Reshaping a minibinder against a Shewanella ATP-binding protein

How does a small protein grip a surface where charged and oily groups lie side by side? This site on an ATP-binding protein from Shewanella has helices that mix glutamates with hydrophobic side chains, next to a loop carrying prolines, a tryptophan and more acids. Covering the oily parts is favorable, but any charge buried along with them loses its water and needs a new partner.

The target sequence is: MNTRTFHKQYISNLDASRHAAEDIVPFWQLLALDEGIISQMELCLVEVVNNVFEHAYGNHVGSSFDIRSYLNSKQQLIIEISDYGSAMPKHILDHLPSAAFIEPVEDDPSTWLQSNRGLKIVQQLTDKLEYISKNNCNTFRMLKETL

The starting 79-residue minibinder is: GNTLVITVHPRATGLGYFLRVEKKRNGEVIERQPLFFKNAKRLLRALESPKAFTTDPVSEIIVYDDEEIEKKVKEILSQ

Folding the sequences together gives this model.
């Protein structure tokens, strides 16, 4: 009955986003989600997992985080990433919209290093991005319409 | 000055490659950016581009989980 819910704990480090994607993409494929949605959500997952390492844990290896994902009753894909590190300041979350986003161009390496890509990409590619910080646990919740 | 370390691995979807570009100054990472390329041809063209060397020098390219790409990257770096 609960085979439709992904849940796994990871140690936060530079490789965690790669390993998390390798685990969760087959789960999303078993849910028969559109390939474009899976591709977009893989990118979002990678950005959030990297944000946990860099921001919640300050580039220090060894702390853990959890990933949960499932389709809810409205056929919306939910992805939750929970950490136990430092909470993201509210003003950063309130200002996540919408400085200009420059698509990386293969023939122009100056576009490769865009220091503000992370959570802006997540905001643009998800239908809802929430951040919940309580009881010493911080959770990014992403929602994507699948229909 | 600054140097770049690039890490490359195949996307879990099979739809191309992720790169992680880390800019380092005095051994410390001061900036980190993810990039993605839809296939090996575009990835390798970007790594061979003269424009990639008009900014900070690339000190290392690390390739995970793709022996063919790793071989081609070593050929690029040996020139």
């Amino acid at each position: 009955m609960n085979t439709r819910t992904f849940h796994k704990q990871y140690i936060s480090n530079l490789d965690a986003s790669r390993h998390a994607a390798e685990d969760i993409v087959p789960f999303w494929q078993l849910l028969a989600l559109d390939e474009g949605i899976i591709s977009q959500m893989e990118l979002c997952l990678v950005e959030v997992v990297n944000n946990v390492f860099e921001h919640a844990y300050g580039n220090h290896v060894g702390s853990s985080f959890d990933i949960r994902s499932y389709l809810n009753s409205k056929q919306q894909l939910i992805i939750e990433i929970s950490d136990y590190g430092s909470a993201m300041p509210k003003h950063i979350l309130d200002h996540l919209p919408s400085a200009a986003f420059i698509e990386p161009v293969e023939d122009d390496p100056s576009t490769w290093l865009q220091s503000n890509r992370g959570l802006k990409i997540v905001q643009q590619l998800t239908d809802k991005l929430e951040y919940i910080s309580k009881n010493n646990c911080n959770t990014f919740r992403m929602l994507k319409e699948t229909l | 000055g600054n140097t770049l370390v690039i890490t490359v691995h195949p996307r879990a979807t099979g739809l191309g490659y992720f790169l992680r570009v880390e800019k380092k100054r005095n051994g410390e990472v001061i900036e980190r950016q993810p990039l993605f390329f839809k296939n090996a041809k575009r990835l390798l063209r970007a790594l061979e581009s003269p424009k990639a060397f008009t900014t900070d020098p690339v000190s290392e390219i690390i390739v995970y989980d793709d022996e063919e790409i790793e071989k081609k990257v070593k050929e690029i770096l040996s020139q």

Every structure and binding outcome described here comes from computational prediction rather than measurement. Each trial mutates the template, meaning the best design so far, and is compared with it.

Trial 1 makes R32->K in the binder's third strand. R32 lies against target L14, forms a salt bridge with E54 and hydrogen bonds to N59. Set against the template, the variant is predicted to have inferior binding. It has no reliably modelled position on the target. Lysine keeps the charge, so the reach and multiple hydrogen bond donors of arginine may be what matters.

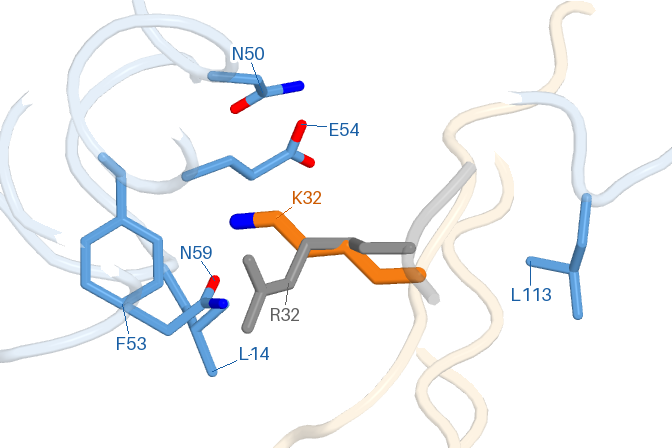
R32->K, with the old side chain gray, the new one orange, and target residues including L14, E54 and N59 blue. Dashes in these pictures mark polar contacts in a single prediction; the text goes by what most predictions agree on, which may be fewer bonds.

Trial 2 makes P34->Y on the same strand. The proline rests on target E47, and its backbone hydrogen bonds to R117. As modelled, the mutation probably impairs binding. The structure of the complex becomes uncertain, though one possibility is that a bulky, rigid ring fits poorly beside E47.

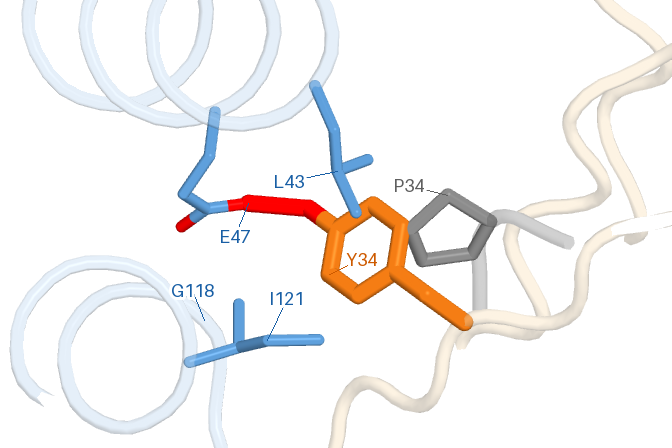
P34->Y near target L43, E47, G118 and I121.

Trial 3 makes F37->H, also in the third strand, where the phenyl ring contacts target E106 and W112. Under this mutation, predicted affinity goes down. No dependable binding arrangement emerges. The smaller, more polar histidine may be a poorer neighbor for tryptophan.

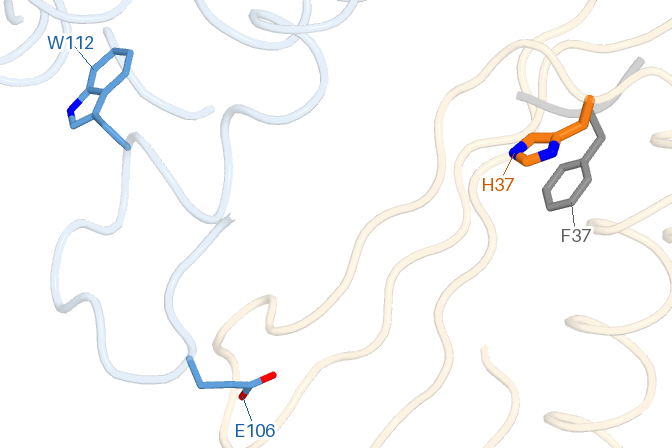
F37->H beside target E106 and W112.

Trial 4 makes R11->D in a binder loop. R11 hydrogen bonds to the side chain and backbone of target S39 and pairs with E42. In the prediction, the mutation appears to impair binding. The binder's placement is uncertain, but repulsion between aspartate and E42 is a plausible cause.

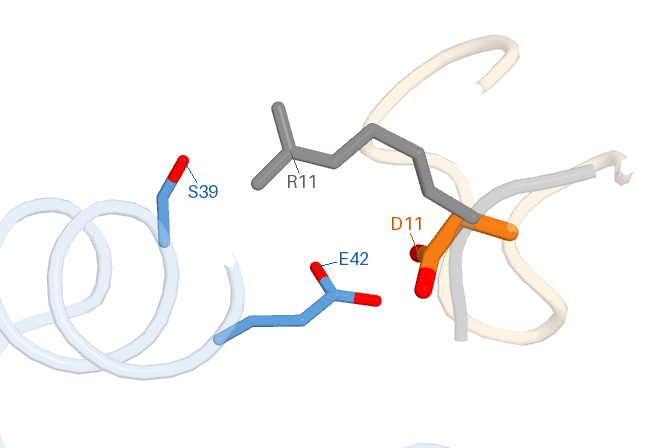
R11->D near target S39 and E42, with the variant laid onto the template's pose.

Trial 5 combines H9->E/Q33->Y. H9, in the first strand, leans on target R18, while Q33, in the third, lies along target L113, Q114 and S115 and hydrogen bonds to the Q114 backbone. The pair is predicted to make a looser binder than the template. The prediction offers no trustworthy contacts, and neither mutation can be blamed individually.

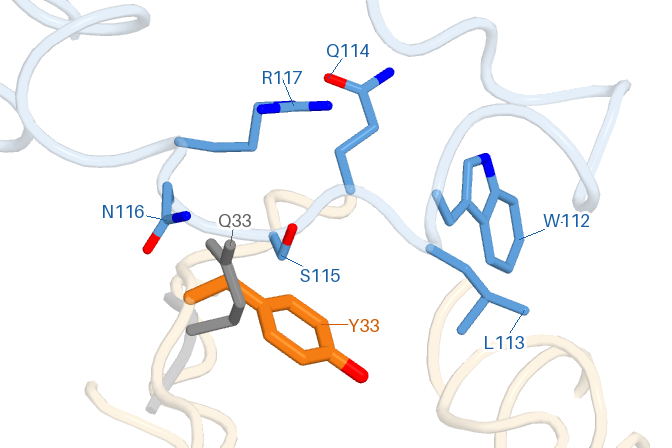
Q33->Y beside the target stretch from W112 to R117.

Trial 6 makes R32->D, replacing the arginine that meets target L14, E54 and N59. Compared with the template, its computed binding is inferior. The variant cannot be placed with confidence. Like lysine, aspartate lacks the guanidinium group, and it would also bring negative charge toward E54.

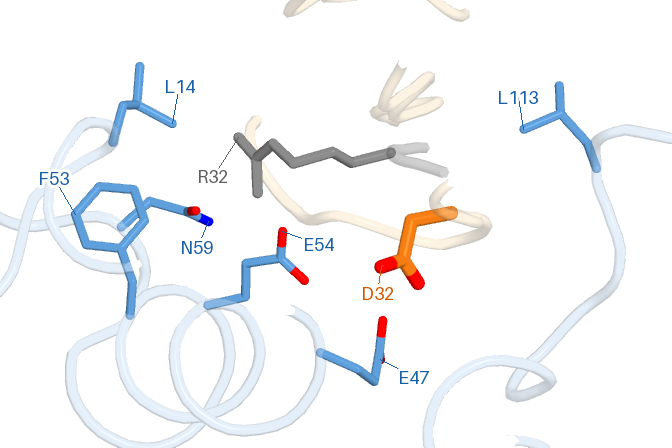
R32->D among target residues including L14, E47, E54 and N59.

Trial 7 makes R45->K in the binder's first helix, where the arginine only grazes target E106 and D107. This is expected to make no difference to binding. The lysine just brushes D107, suggesting that little depends on this contact. The starting design remains the template.

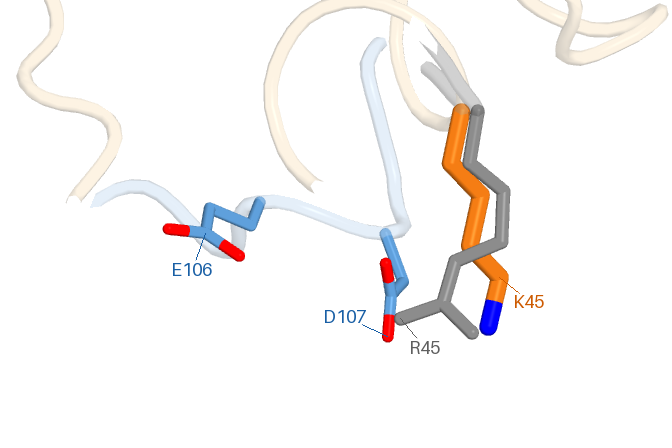
R45->K near target E106 and D107.

Trial 8 makes R11->A at the loop arginine that bonds to target S39 and E42. Predicted affinity goes up sharply, and the variant becomes the template. Alanine hardly reaches E42, but nearby binder T13 gains contact with target I38. A small neutral residue may let the loop settle against the target helix, avoiding both the bulk of arginine and the repulsion of aspartate. A modelled salt bridge is not necessarily a net benefit.

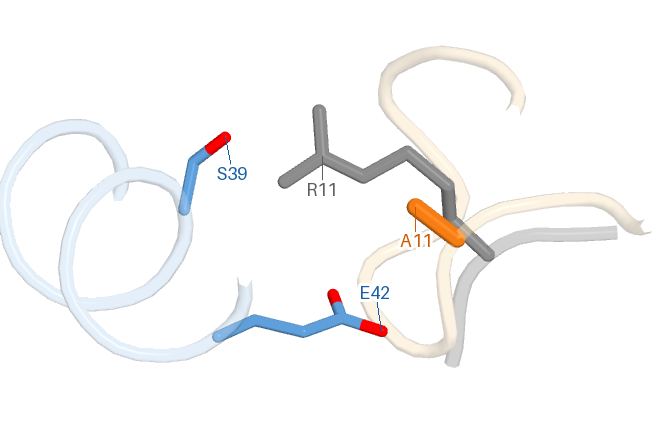
R11->A beside target S39 and E42.

Trial 9 makes Y64->E in the fourth strand. In the current template, Y64 hydrogen bonds to target D15 and lies against R18. The mutation appears to have no effect on predicted binding and is not kept. Glutamate forms a salt bridge with R18 but sits close to the acidic D15, so attraction and repulsion may cancel.

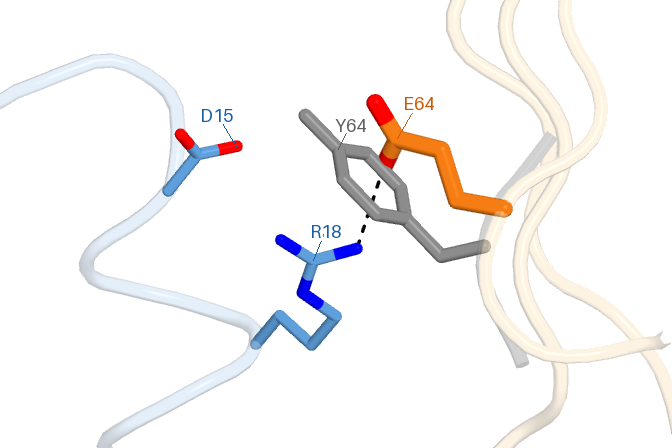
Y64->E with target D15 and R18.

Trial 10 combines E22->R/Y64->Q. Binder E22, in the second strand, scarcely meets target L14, while Y64 engages target D15 and R18. The result is expected to be a looser binder than the template. The new arginine rests on L14, and the glutamine hydrogen bonds to D15 and R18. Elsewhere, binder R20 gains a hydrogen bond to target N50, but binder T13 and L15 lose their contacts with target V25, I38 and E35. Those loop losses may outweigh the gains, though the two mutations cannot be separated.

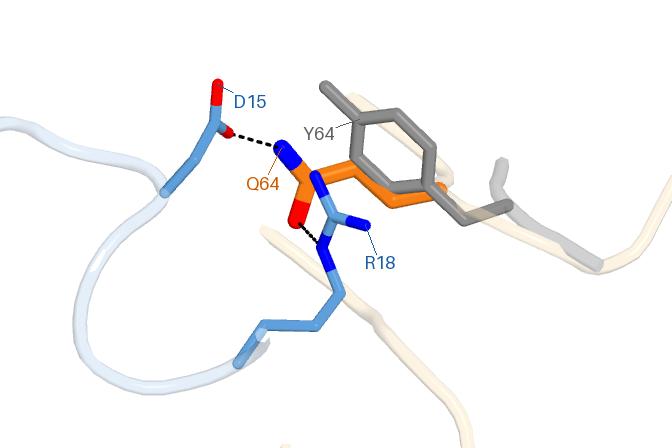
Y64->Q with target D15 and R18.

Trial 11 makes D65->W at a loop aspartate lying near the like charge of target E22. Weighed against the template, the variant's modelled binding is inferior. Tryptophan finds no lasting partner, and the binder shifts. Its R20 gains a salt bridge to target D15, but its L35 and A46 come away from target W112. Removing a repulsion seems not to repay the disturbed packing.

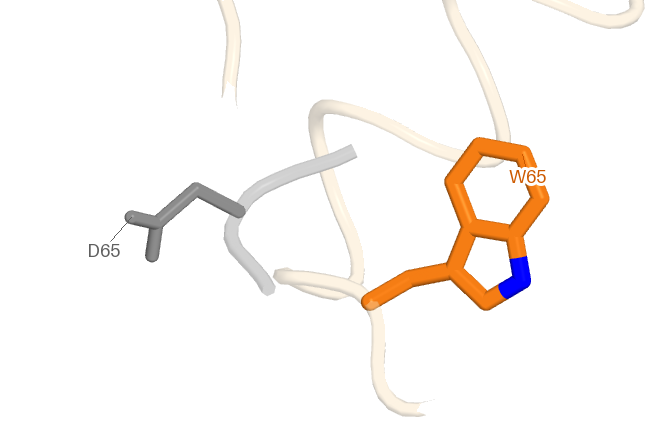
D65->W, with the old binder laid onto the new pose and no target residue close enough to draw.

Trial 12 combines H9->W/P50->L. H9 contacts target R18, whereas P50, in the first helix, has no consistent partner on the target. The pair is predicted to improve binding greatly, and both mutations enter the template. W9 stays against R18, L50 meets target P109 and W112, and binder S49 and F53 also gain contact with P109. The indole may offer arginine a broader face, while leucine may fill a hydrophobic gap and relieve the strain of a helical proline. How the credit divides is unknown.

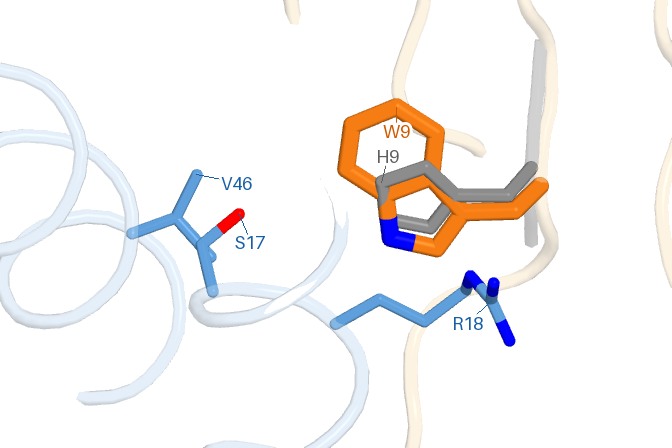
H9->W near target S17, R18 and V46.

Trial 13 makes A46->G in the first helix, where alanine sits against target E106 and W112. Computed affinity holds steady, and the template keeps alanine. Glycine makes only faint contact with either residue, but binder F37 gains contact with W112, which may compensate for the missing methyl group.

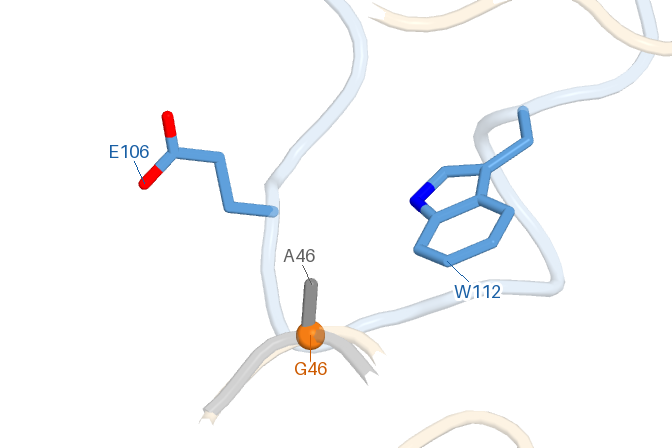
A46->G beside target E106 and W112.

Trial 14 makes P34->R. In this template, the proline's contact is its backbone hydrogen bond to target R117. The mutation appears to improve predicted binding and is carried forward. Arginine preserves that bond, lies against target N50 and forms salt bridges with E47 and E54. A long, flexible cation seems to suit this acidic patch in a way that neither proline nor tyrosine can.

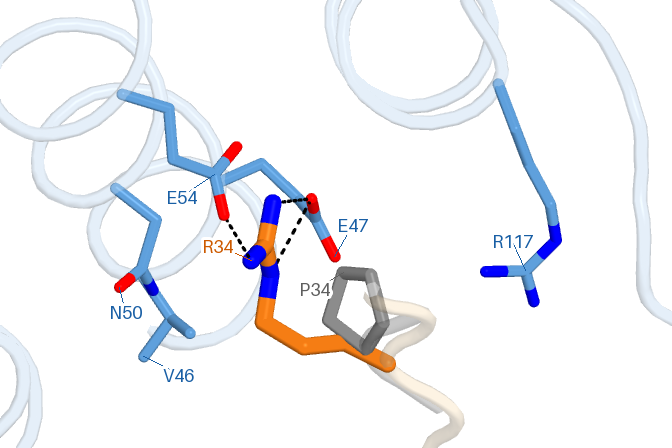
P34->R among target V46, E47, N50, E54 and R117.

Trial 15 makes R45->Y at the helix arginine, which now rests on target D107. The variant is expected to be neither a tighter nor a looser binder, so the template stands. Tyrosine touches D107 and hydrogen bonds to it. With lysine also tolerated, this looks like a permissive position, perhaps because water competes for its polar contacts.

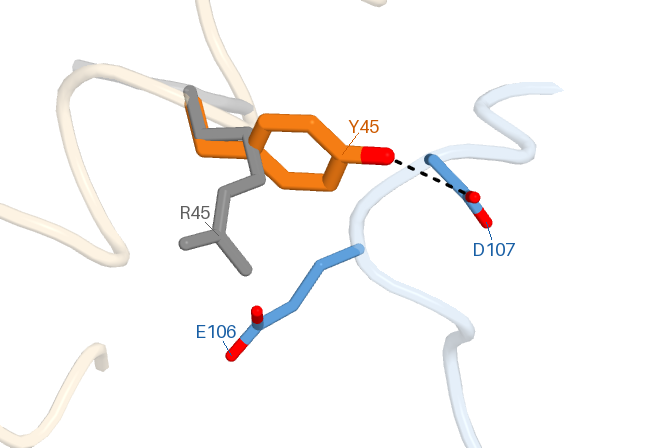
R45->Y near target E106 and D107.

Trial 16 makes Q33->K. The glutamine now lies against target W112 and L113 and hydrogen bonds to the L113 backbone. Next to the template, the variant is predicted to bind less well. Lysine still touches L113 but loses the hydrogen bond and the W112 contact, suggesting that a neutral amide fits this loop better.

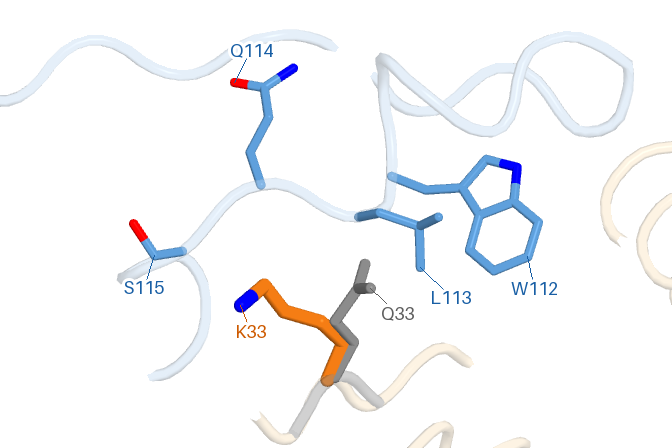
Q33->K beside target W112, L113, Q114 and S115.

Trial 17 makes R32->T, where the arginine still engages target L14, E54 and N59. The mutation is predicted to impair binding. Threonine only skims target E54 and L113, with neither the salt bridge nor the hydrogen bond. Together with lysine and aspartate, it points to a need for both the length and the head group of arginine.

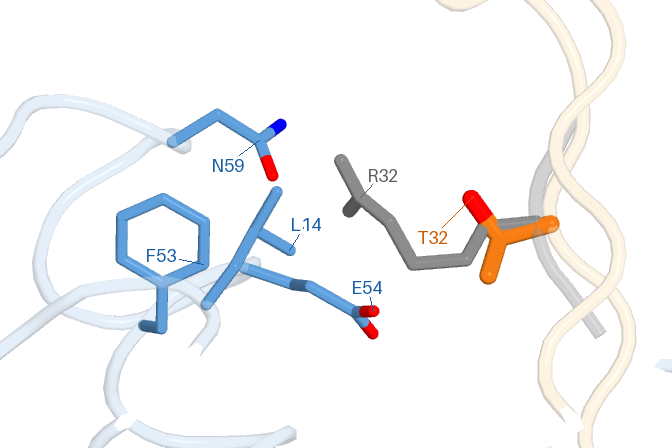
R32->T near target L14, F53, E54 and N59.

The best design is the template from trial 14, which carries H9->W/R11->A/P34->R/P50->L and is predicted to bind far better than the start, with a confidently modelled interface.

Its sequence is: GNTLVITVWPAATGLGYFLRVEKKRNGEVIERQRLFFKNAKRLLRALESLKAFTTDPVSEIIVYDDEEIEKKVKEILSQ

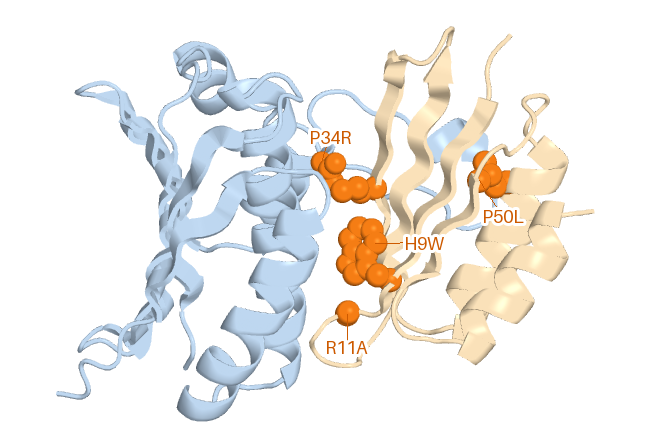
The whole final complex, with the target pale blue, the binder pale orange, and side chains that differ from the start as orange spheres.

The predictions favor a binder whose third strand answers the target's acids: arginines at 32 and 34 for target E47, E54 and N59, with glutamine at 33 bonding to the target loop's backbone. They favor phenylalanine at 37 near target E106 and, tested only as a pair, tryptophan at 9 against target R18 with leucine at 50 against target P109 and W112. Position 11 does best small and neutral, with binder A12 and T13 lying against the target helices. Binder F18 and F36 cover target L43, although neither is varied. Positions 45, 46 and 64 tolerate the single substitutions tried.

The changes to avoid, by these predictions, are replacing R32, even with lysine, and introducing aspartate at 11, lysine at 33, tyrosine at 34, histidine at 37 or tryptophan at 65. New polar contacts seem worthwhile only when the packing elsewhere survives.